Designing a minibinder against a MaoC-like domain-containing protein

A phenylalanine lies among the leucines and threonines of a helix at the binding site of this target, a MaoC-like domain-containing protein from Mycobacteriales. The site also takes in neighboring helices and a stretch of strand. The starting binder had 65 residues and met this surface with two helices. All structures and outcomes described here were computed from models of the interface, and none was measured.

Target sequence: MSDSAPLRGGEQPKIDDRLPVLERTPTRLTLFLFGVAYWTSHKIHYDVEAARAEGFDDVLVTANLLSAYNVELLSHWTGNPQCVLELAERNISPAIAGEMLTITGRVVDLEPAGDRTTARCSLLISHRDGSTVLEGSALVALP

Starting design: MTVKELNEKDKKEIREAIKSFKELKKALKNLIKKSKGSKANITYQAEYIAVDMGIKNGKKLIKAL

Predicted structure:
Amino acid sequence: MSDSAPLRGGEQPKIDDRLPVLERTPTRLTLFLFGVAYWTSHKIHYDVEAARAEGFDDVLVTANLLSAYNVELLSHWTGNPQCVLELAERNISPAIAGEMLTITGRVVDLEPAGDRTTARCSLLISHRDGSTVLEGSALVALP
Amino acid sequence: MTVKELNEKDKKEIREAIKSFKELKKALKNLIKKSKGSKANITYQAEYIAVDMGIKNGKKLIKAL
Repeated sequence: MSDSAPLRGGEQPKIDDRLPVLERTPTRLTLFLFGVAYWTSHKIHYDVEAARAEGFDDVLVTANLLSAYNVELLSHWTGNPQCVLELAERNISPAIAGEMLTITGRVVDLEPAGDRTTARCSLLISHRDGSTVLEGSALVALP
Repeated sequence: MTVKELNEKDKKEIREAIKSFKELKKALKNLIKKSKGSKANITYQAEYIAVDMGIKNGKKLIKAL
């Protein structure tokens, strides 16, 4: 069973299917671009010395970059970035620049919505050691 | 690694970030429509503006490198 493959046309996922895994390593450059774009005033996202003064080895990953990773996971799975109908996220522990993050998802429910099916997915972004950076939930329109 | 090679690595990274921004922007357009009248709508709109600005800034940075 290849539950980690992207959906194909006409294919229906099953409850407990796993979405294809995404790995991302945010860099200082990417965080600078996101930081400038999001009007963040908190230096810990773009100033290494400020982050180190707070006890972190490098600048902290912004919540909106983590949201972008979740959207990439769902878009890759369905082939359509406009598939996301609801997205709720809870930040659990901070991640820093240079850290490899793993983005995963699982189908937890399937619901009819008119002539289409929607999937409710649990989402997880993890540190290399498996501990949780972010927990999420999404409602996704299936192709 | 030469300065040229570093610039090309940076351009590649910026292009990947722009791709991520564009996908998030598309998702936010739909979330804004679906969240009309809810508290989340204002947050999605603010995120959309920021993402759009990030795309523009990334393109400008590529041209400068």

The substitution L24->A, in the binder's first helix, was predicted to be deleterious. The leucine had rested against target A68, and with alanine the binder could not be placed with confidence. A methyl group was probably too short to fill that space.

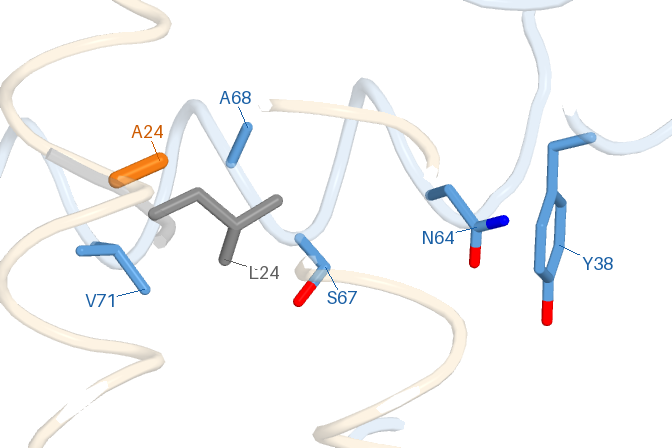
L24->A near target N64, S67, A68 and V71, with the old side chain in gray, the new one in orange and target residues in blue. The close-ups each come from a single predicted structure, whose polar contacts are dashed; a bond that most other predictions lack is treated as absent in the text.

F21->P, in the same helix, was predicted to be neutral. The ring had covered target L33 and F34, whereas proline touched F34 and A68. Binder A17 and S20 picked up contacts, which may have compensated. Phenylalanine was retained.

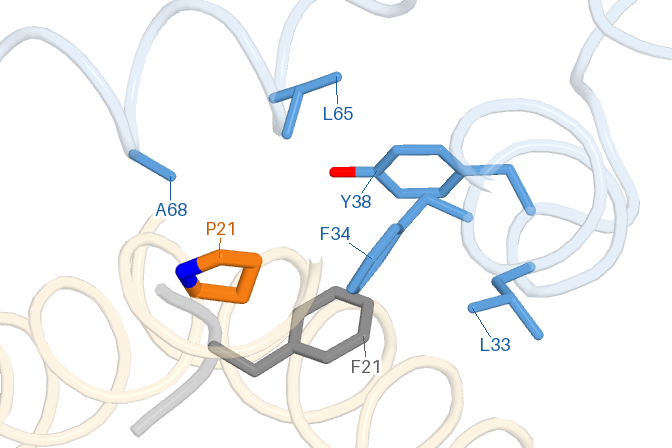
F21->P with target L33, F34, L65 and A68.

With A17->R, the binder was predicted to bind far worse. The first-helix alanine had only grazed target T30 and L33, and arginine left no reliable binding arrangement. There may have been too little room for a long, charged side chain.

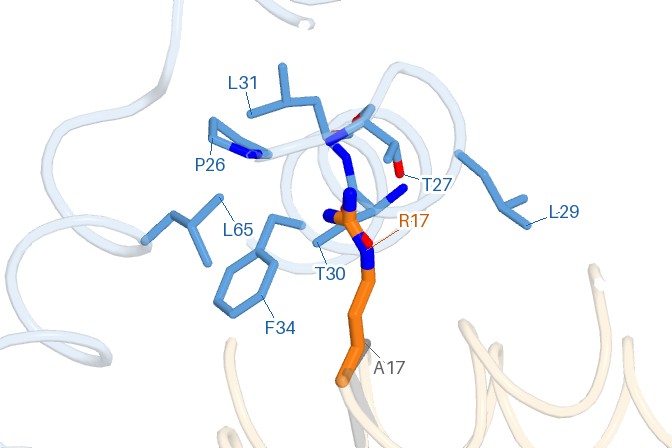
A17->R, overlaid on the earlier design's pose, with target L29, T30, F34 and L65.

G54->M, in the second helix, was predicted to be harmless but no improvement. Glycine had scarcely reached target A37, while methionine lay against F34, Y38 and N64. The first helix both gained and lost contacts, perhaps cancelling any benefit, and glycine stayed.

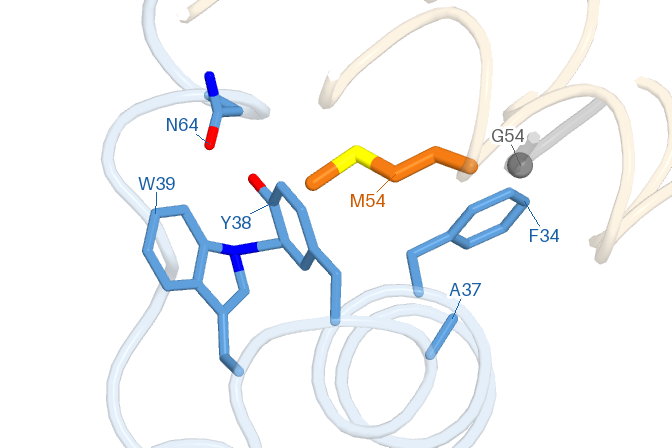
G54->M with target F34, A37, Y38 and N64.

E13->L was far inferior by the score. This first-helix glutamate had hydrogen-bonded to target T27 and T30 and leaned on T27 and L29. Leucine cannot make those bonds, and the variant had no dependable placement.

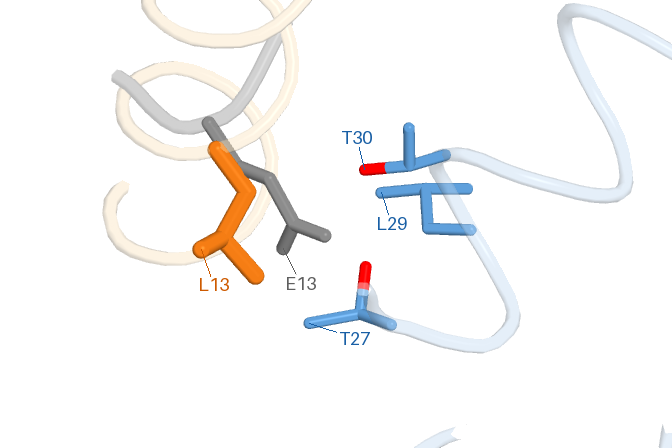
E13->L with target T27, L29 and T30.

E13->K was also predicted to be harmful, again leaving the binder's position uncertain. Lysine is polar, but it donates hydrogen bonds where glutamate accepts them, suggesting that the target threonines needed an acceptor.

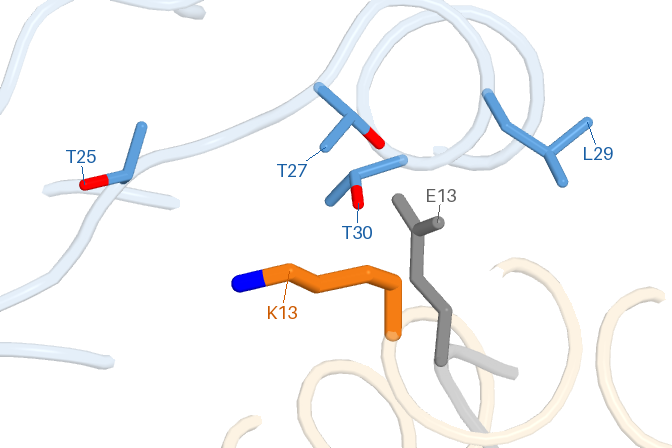
E13->K with target T27, L29 and T30.

E47->K, in the second helix, was predicted to be beneficial. Glutamate had simply lain against target Y38. Lysine hydrogen-bonded to target N64 and S67 and formed a salt bridge with E89, so a positive charge appeared to suit this polar, acidic patch. This became the best design so far.

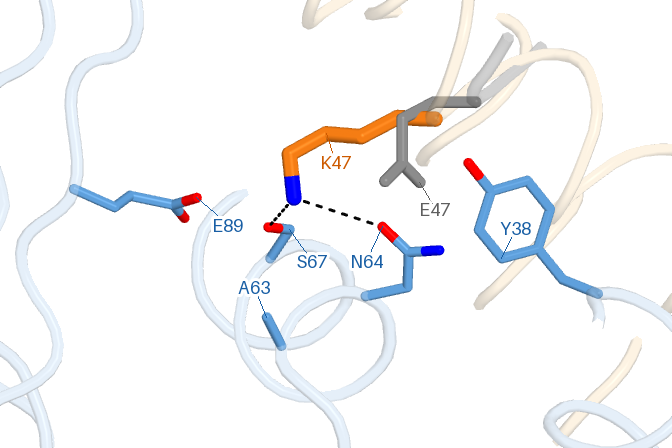
E47->K with target Y38, N64, S67 and E89.

Built on that design, A27->Y was predicted to be strongly deleterious. The first-helix alanine had sat against target V71, and the tyrosine variant could not be positioned reliably. The ring was probably too large where the helix ran close to the target.

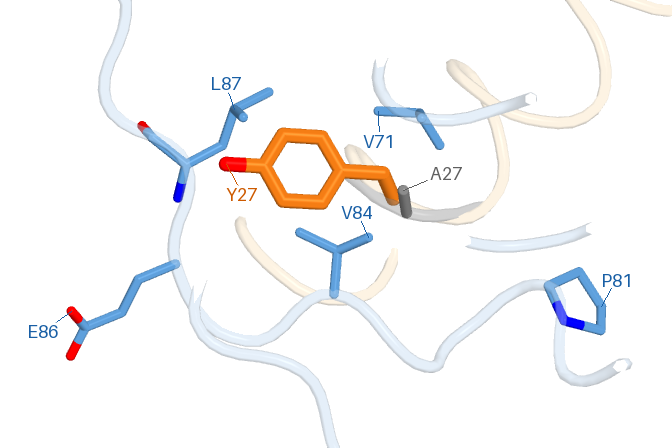
A27->Y with target V71, P81, V84 and L87.

The paired first-helix substitutions E23->Q and L24->W were superior by the score. Glutamine traded a hydrogen bond to target S75 for contact with P81, and removed a negative charge that had been near target E72 in the starting design. Tryptophan kept leucine's contacts with target S67, A68 and V71, reached L87 and hydrogen-bonded to N64. Its large ring and NH group plausibly suited this partly polar surface, but neither substitution was tested alone. Both were carried forward.

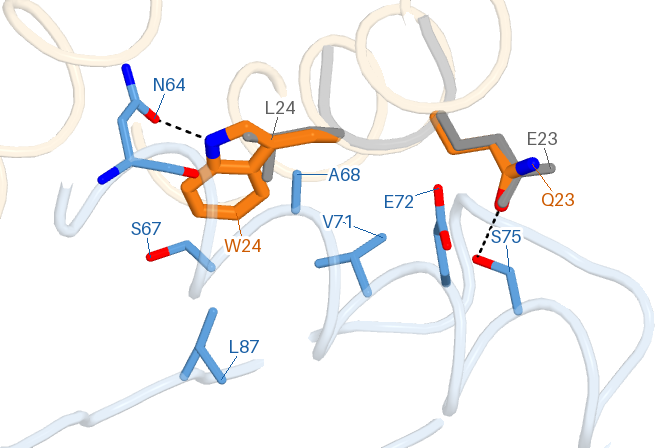
E23->Q and L24->W with target N64, S67, A68, V71, S75 and L87.

Together, N30->Q and L31->E, further along the first helix, were predicted to be very harmful. Asparagine had hydrogen-bonded to the backbone of target V84, and leucine had contacted V84 and E86. The variant gave no trustworthy model of the complex. A longer amide may have missed the backbone, or the new acid may have been repelled by target E86; the two effects could not be separated.

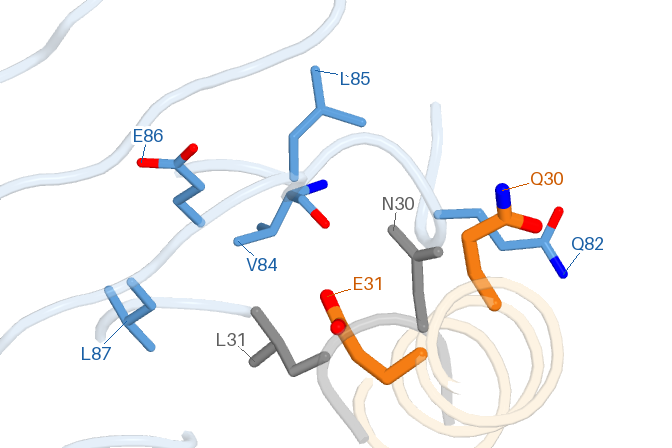
N30->Q and L31->E with target Q82, V84, L85 and E86.

The S20->L variant was predicted to bind far better. In the first helix, serine had touched and hydrogen-bonded to target E72. Leucine gave up that bond but nestled against A68, Y69 and E72, and burying this surface probably outweighed the loss. Binder E13 also lost its bond to target T30 while keeping the one to T27. This was now the best design so far.

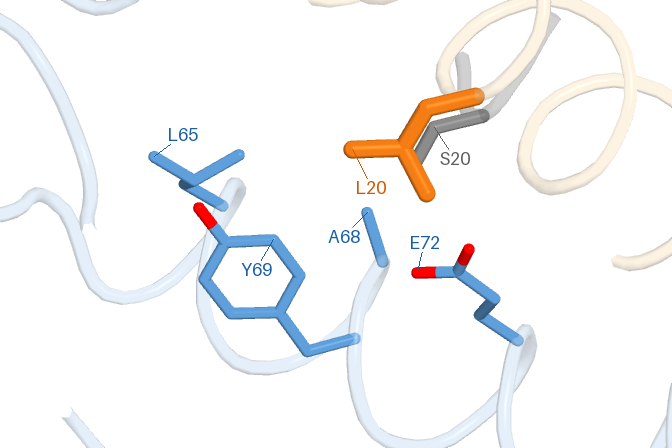
S20->L with target L65, A68, Y69 and E72.

Against it, Q23->K was far inferior by the score. Glutamine had fitted against target S75 and P81, but lysine only brushed V71 and P81, and binder N57 lost its hold on target L33. A positive charge evidently brought no net benefit, despite the nearby target E72.

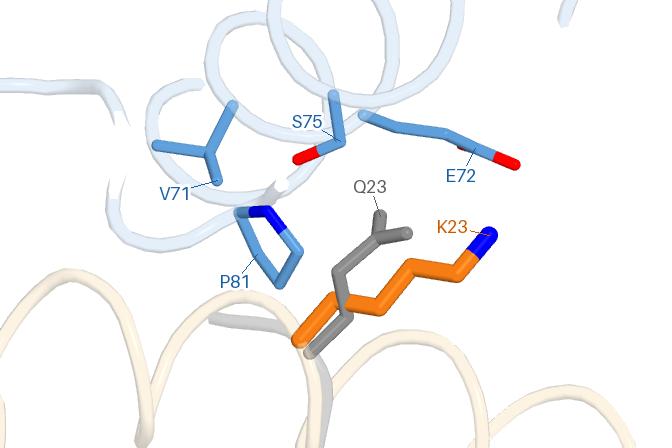
Q23->K with target V71, E72, S75 and P81.

A50->M, in the second helix, was predicted to be deleterious. Alanine had made only glancing contact with target F34 and N64. Methionine reached A37, but binder K47 lost its hydrogen bonds to target N64 and S67 and its salt bridge to E89. The extra bulk may have shifted the helix.

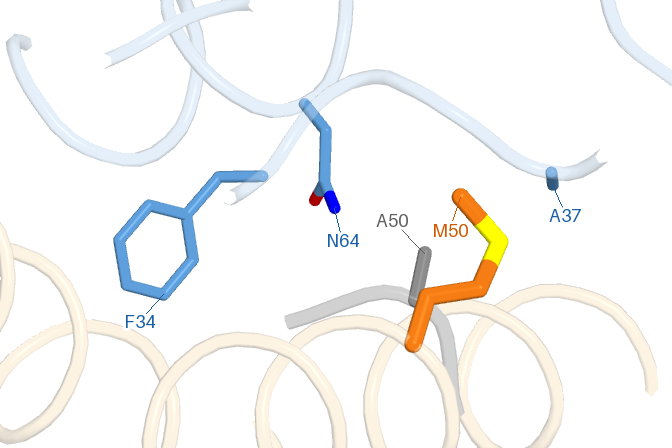
A50->M with target F34, A37 and N64.

E13->F was predicted to bind far worse. The ring still touched target T27 but lacked glutamate's hydrogen bond to it and its contact with L29. Polar contacts from binder K47 and N57 also disappeared, suggesting a disturbance across the interface.

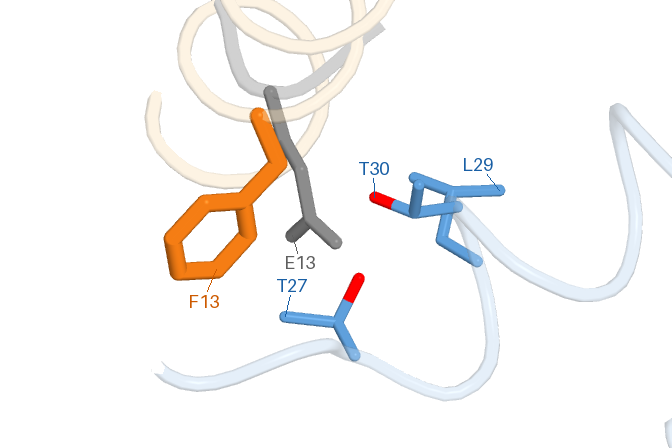
E13->F with target T27, L29 and T30.

The reversion K47->E was inferior by the score. Glutamate returned to target Y38, this time with a hydrogen bond, but gave up N64, S67 and E89. Binder W24 also lost its bond to target N64. The result again favored a positive charge at this position.

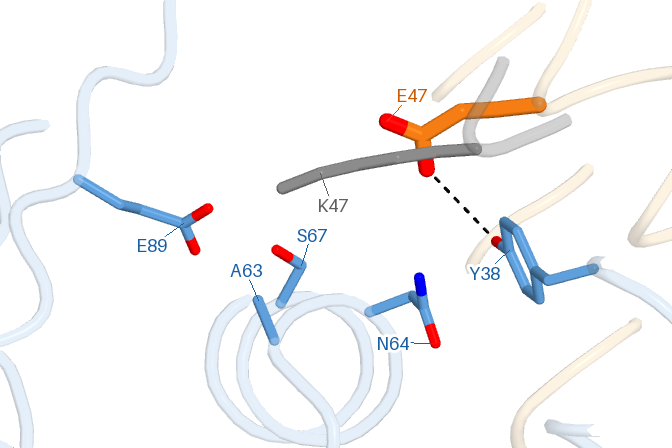
K47->E with target Y38, N64, S67 and E89.

For E13->R, the predicted effect was strongly deleterious. Arginine touched target T27 without hydrogen-bonding to it, and binder D10 and Q23 lost contacts too. Like leucine, lysine and phenylalanine, it lacks a side-chain acceptor, a likely reason that none matched glutamate.

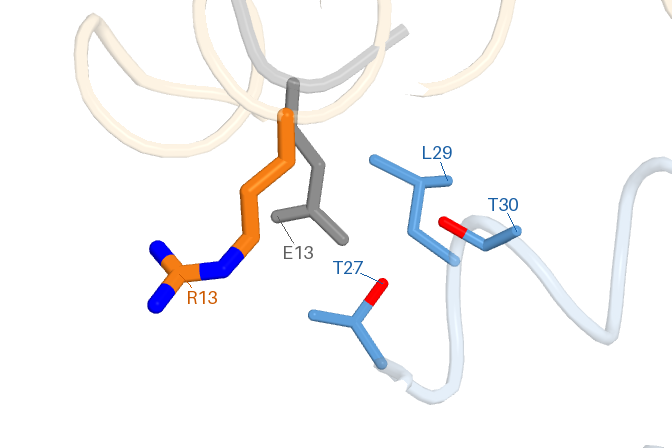
E13->R with target T27, L29 and T30.

L61->F, late in the second helix, was predicted to be harmful. Leucine had skimmed target L29 and L33, and phenylalanine merely skimmed F32. Binder K47 lost its links to target S67 and E89, and binder N57 its bond to the L33 backbone. The slight local contacts did not explain these wider losses.

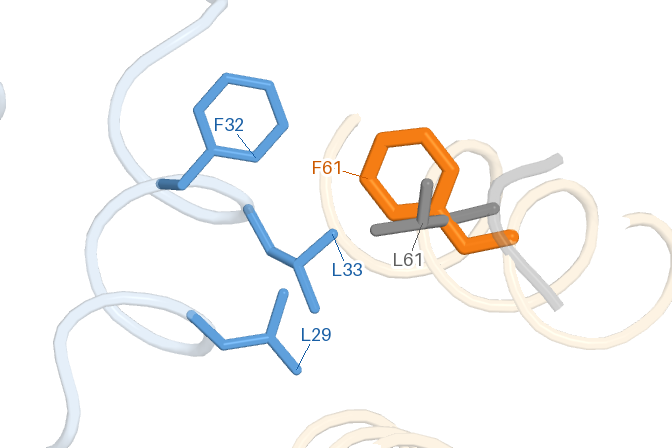
L61->F with target L29, F32 and L33.

A variant combining K26->T in the first helix with Y44->V in the second was predicted to bind worse. Threonine kept lysine's contact with target P81 and added Q82. Valine lost tyrosine's hydrogen bond to the backbone of target L87 and made no lasting contact, while binder Q23 came away from target S75 and P81. The missing hydroxyl was a plausible cause, but the pair was not separated.

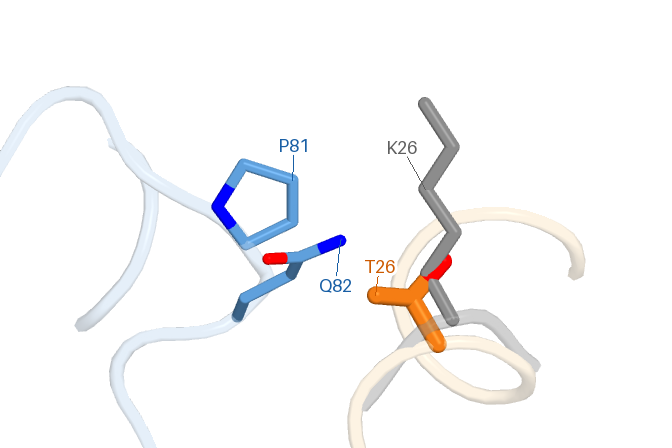
K26->T, from the variant that also carried Y44->V, with target P81 and Q82.

The best design overall was the S20->L variant, which also carried E23->Q, L24->W and E47->K. It was predicted to bind far better than the start, and its interface was modelled with confidence.

Final design: MTVKELNEKDKKEIREAIKLFKQWKKALKNLIKKSKGSKANITYQAKYIAVDMGIKNGKKLIKAL

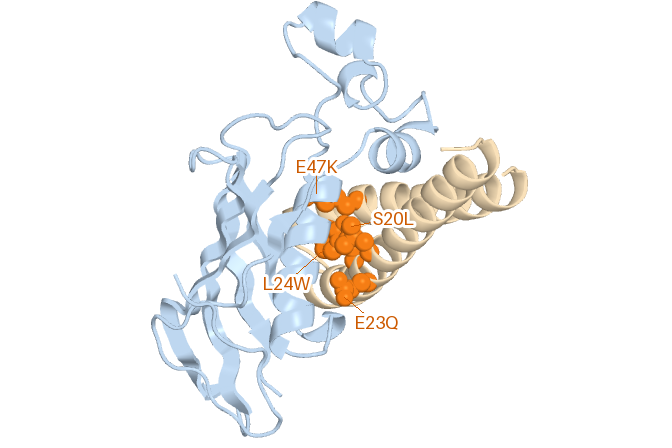
The final complex, with the target in pale blue, the binder in pale orange and side chains that differ from the start as orange spheres.

Against this target, the predictions favored a first helix with a hydrophobic center: leucine at binder position 20 against target A68 and Y69, and a large side chain at 24 over A68 and V71. Tryptophan at 24 was favored as a pair with neutral glutamine at 23. Binder F21 covered target L33 and F34, although proline did about as well. Polar contacts flanked this center, with glutamate preferred at binder position 13 for target T27, and lysine at 47 for target N64, S67 and E89. Binder N30, Y44 and N57 hydrogen-bonded to the target backbone, though their individual value was not isolated.

The predictions also favored keeping the small alanines at binder positions 17, 27 and 50, and leucine at 61. They argued against hydrophobic or positive replacements at 13, lysine at 23, alanine at 24 and an acid at 47, and against the paired substitutions tried at 30 and 31 and at 26 and 44.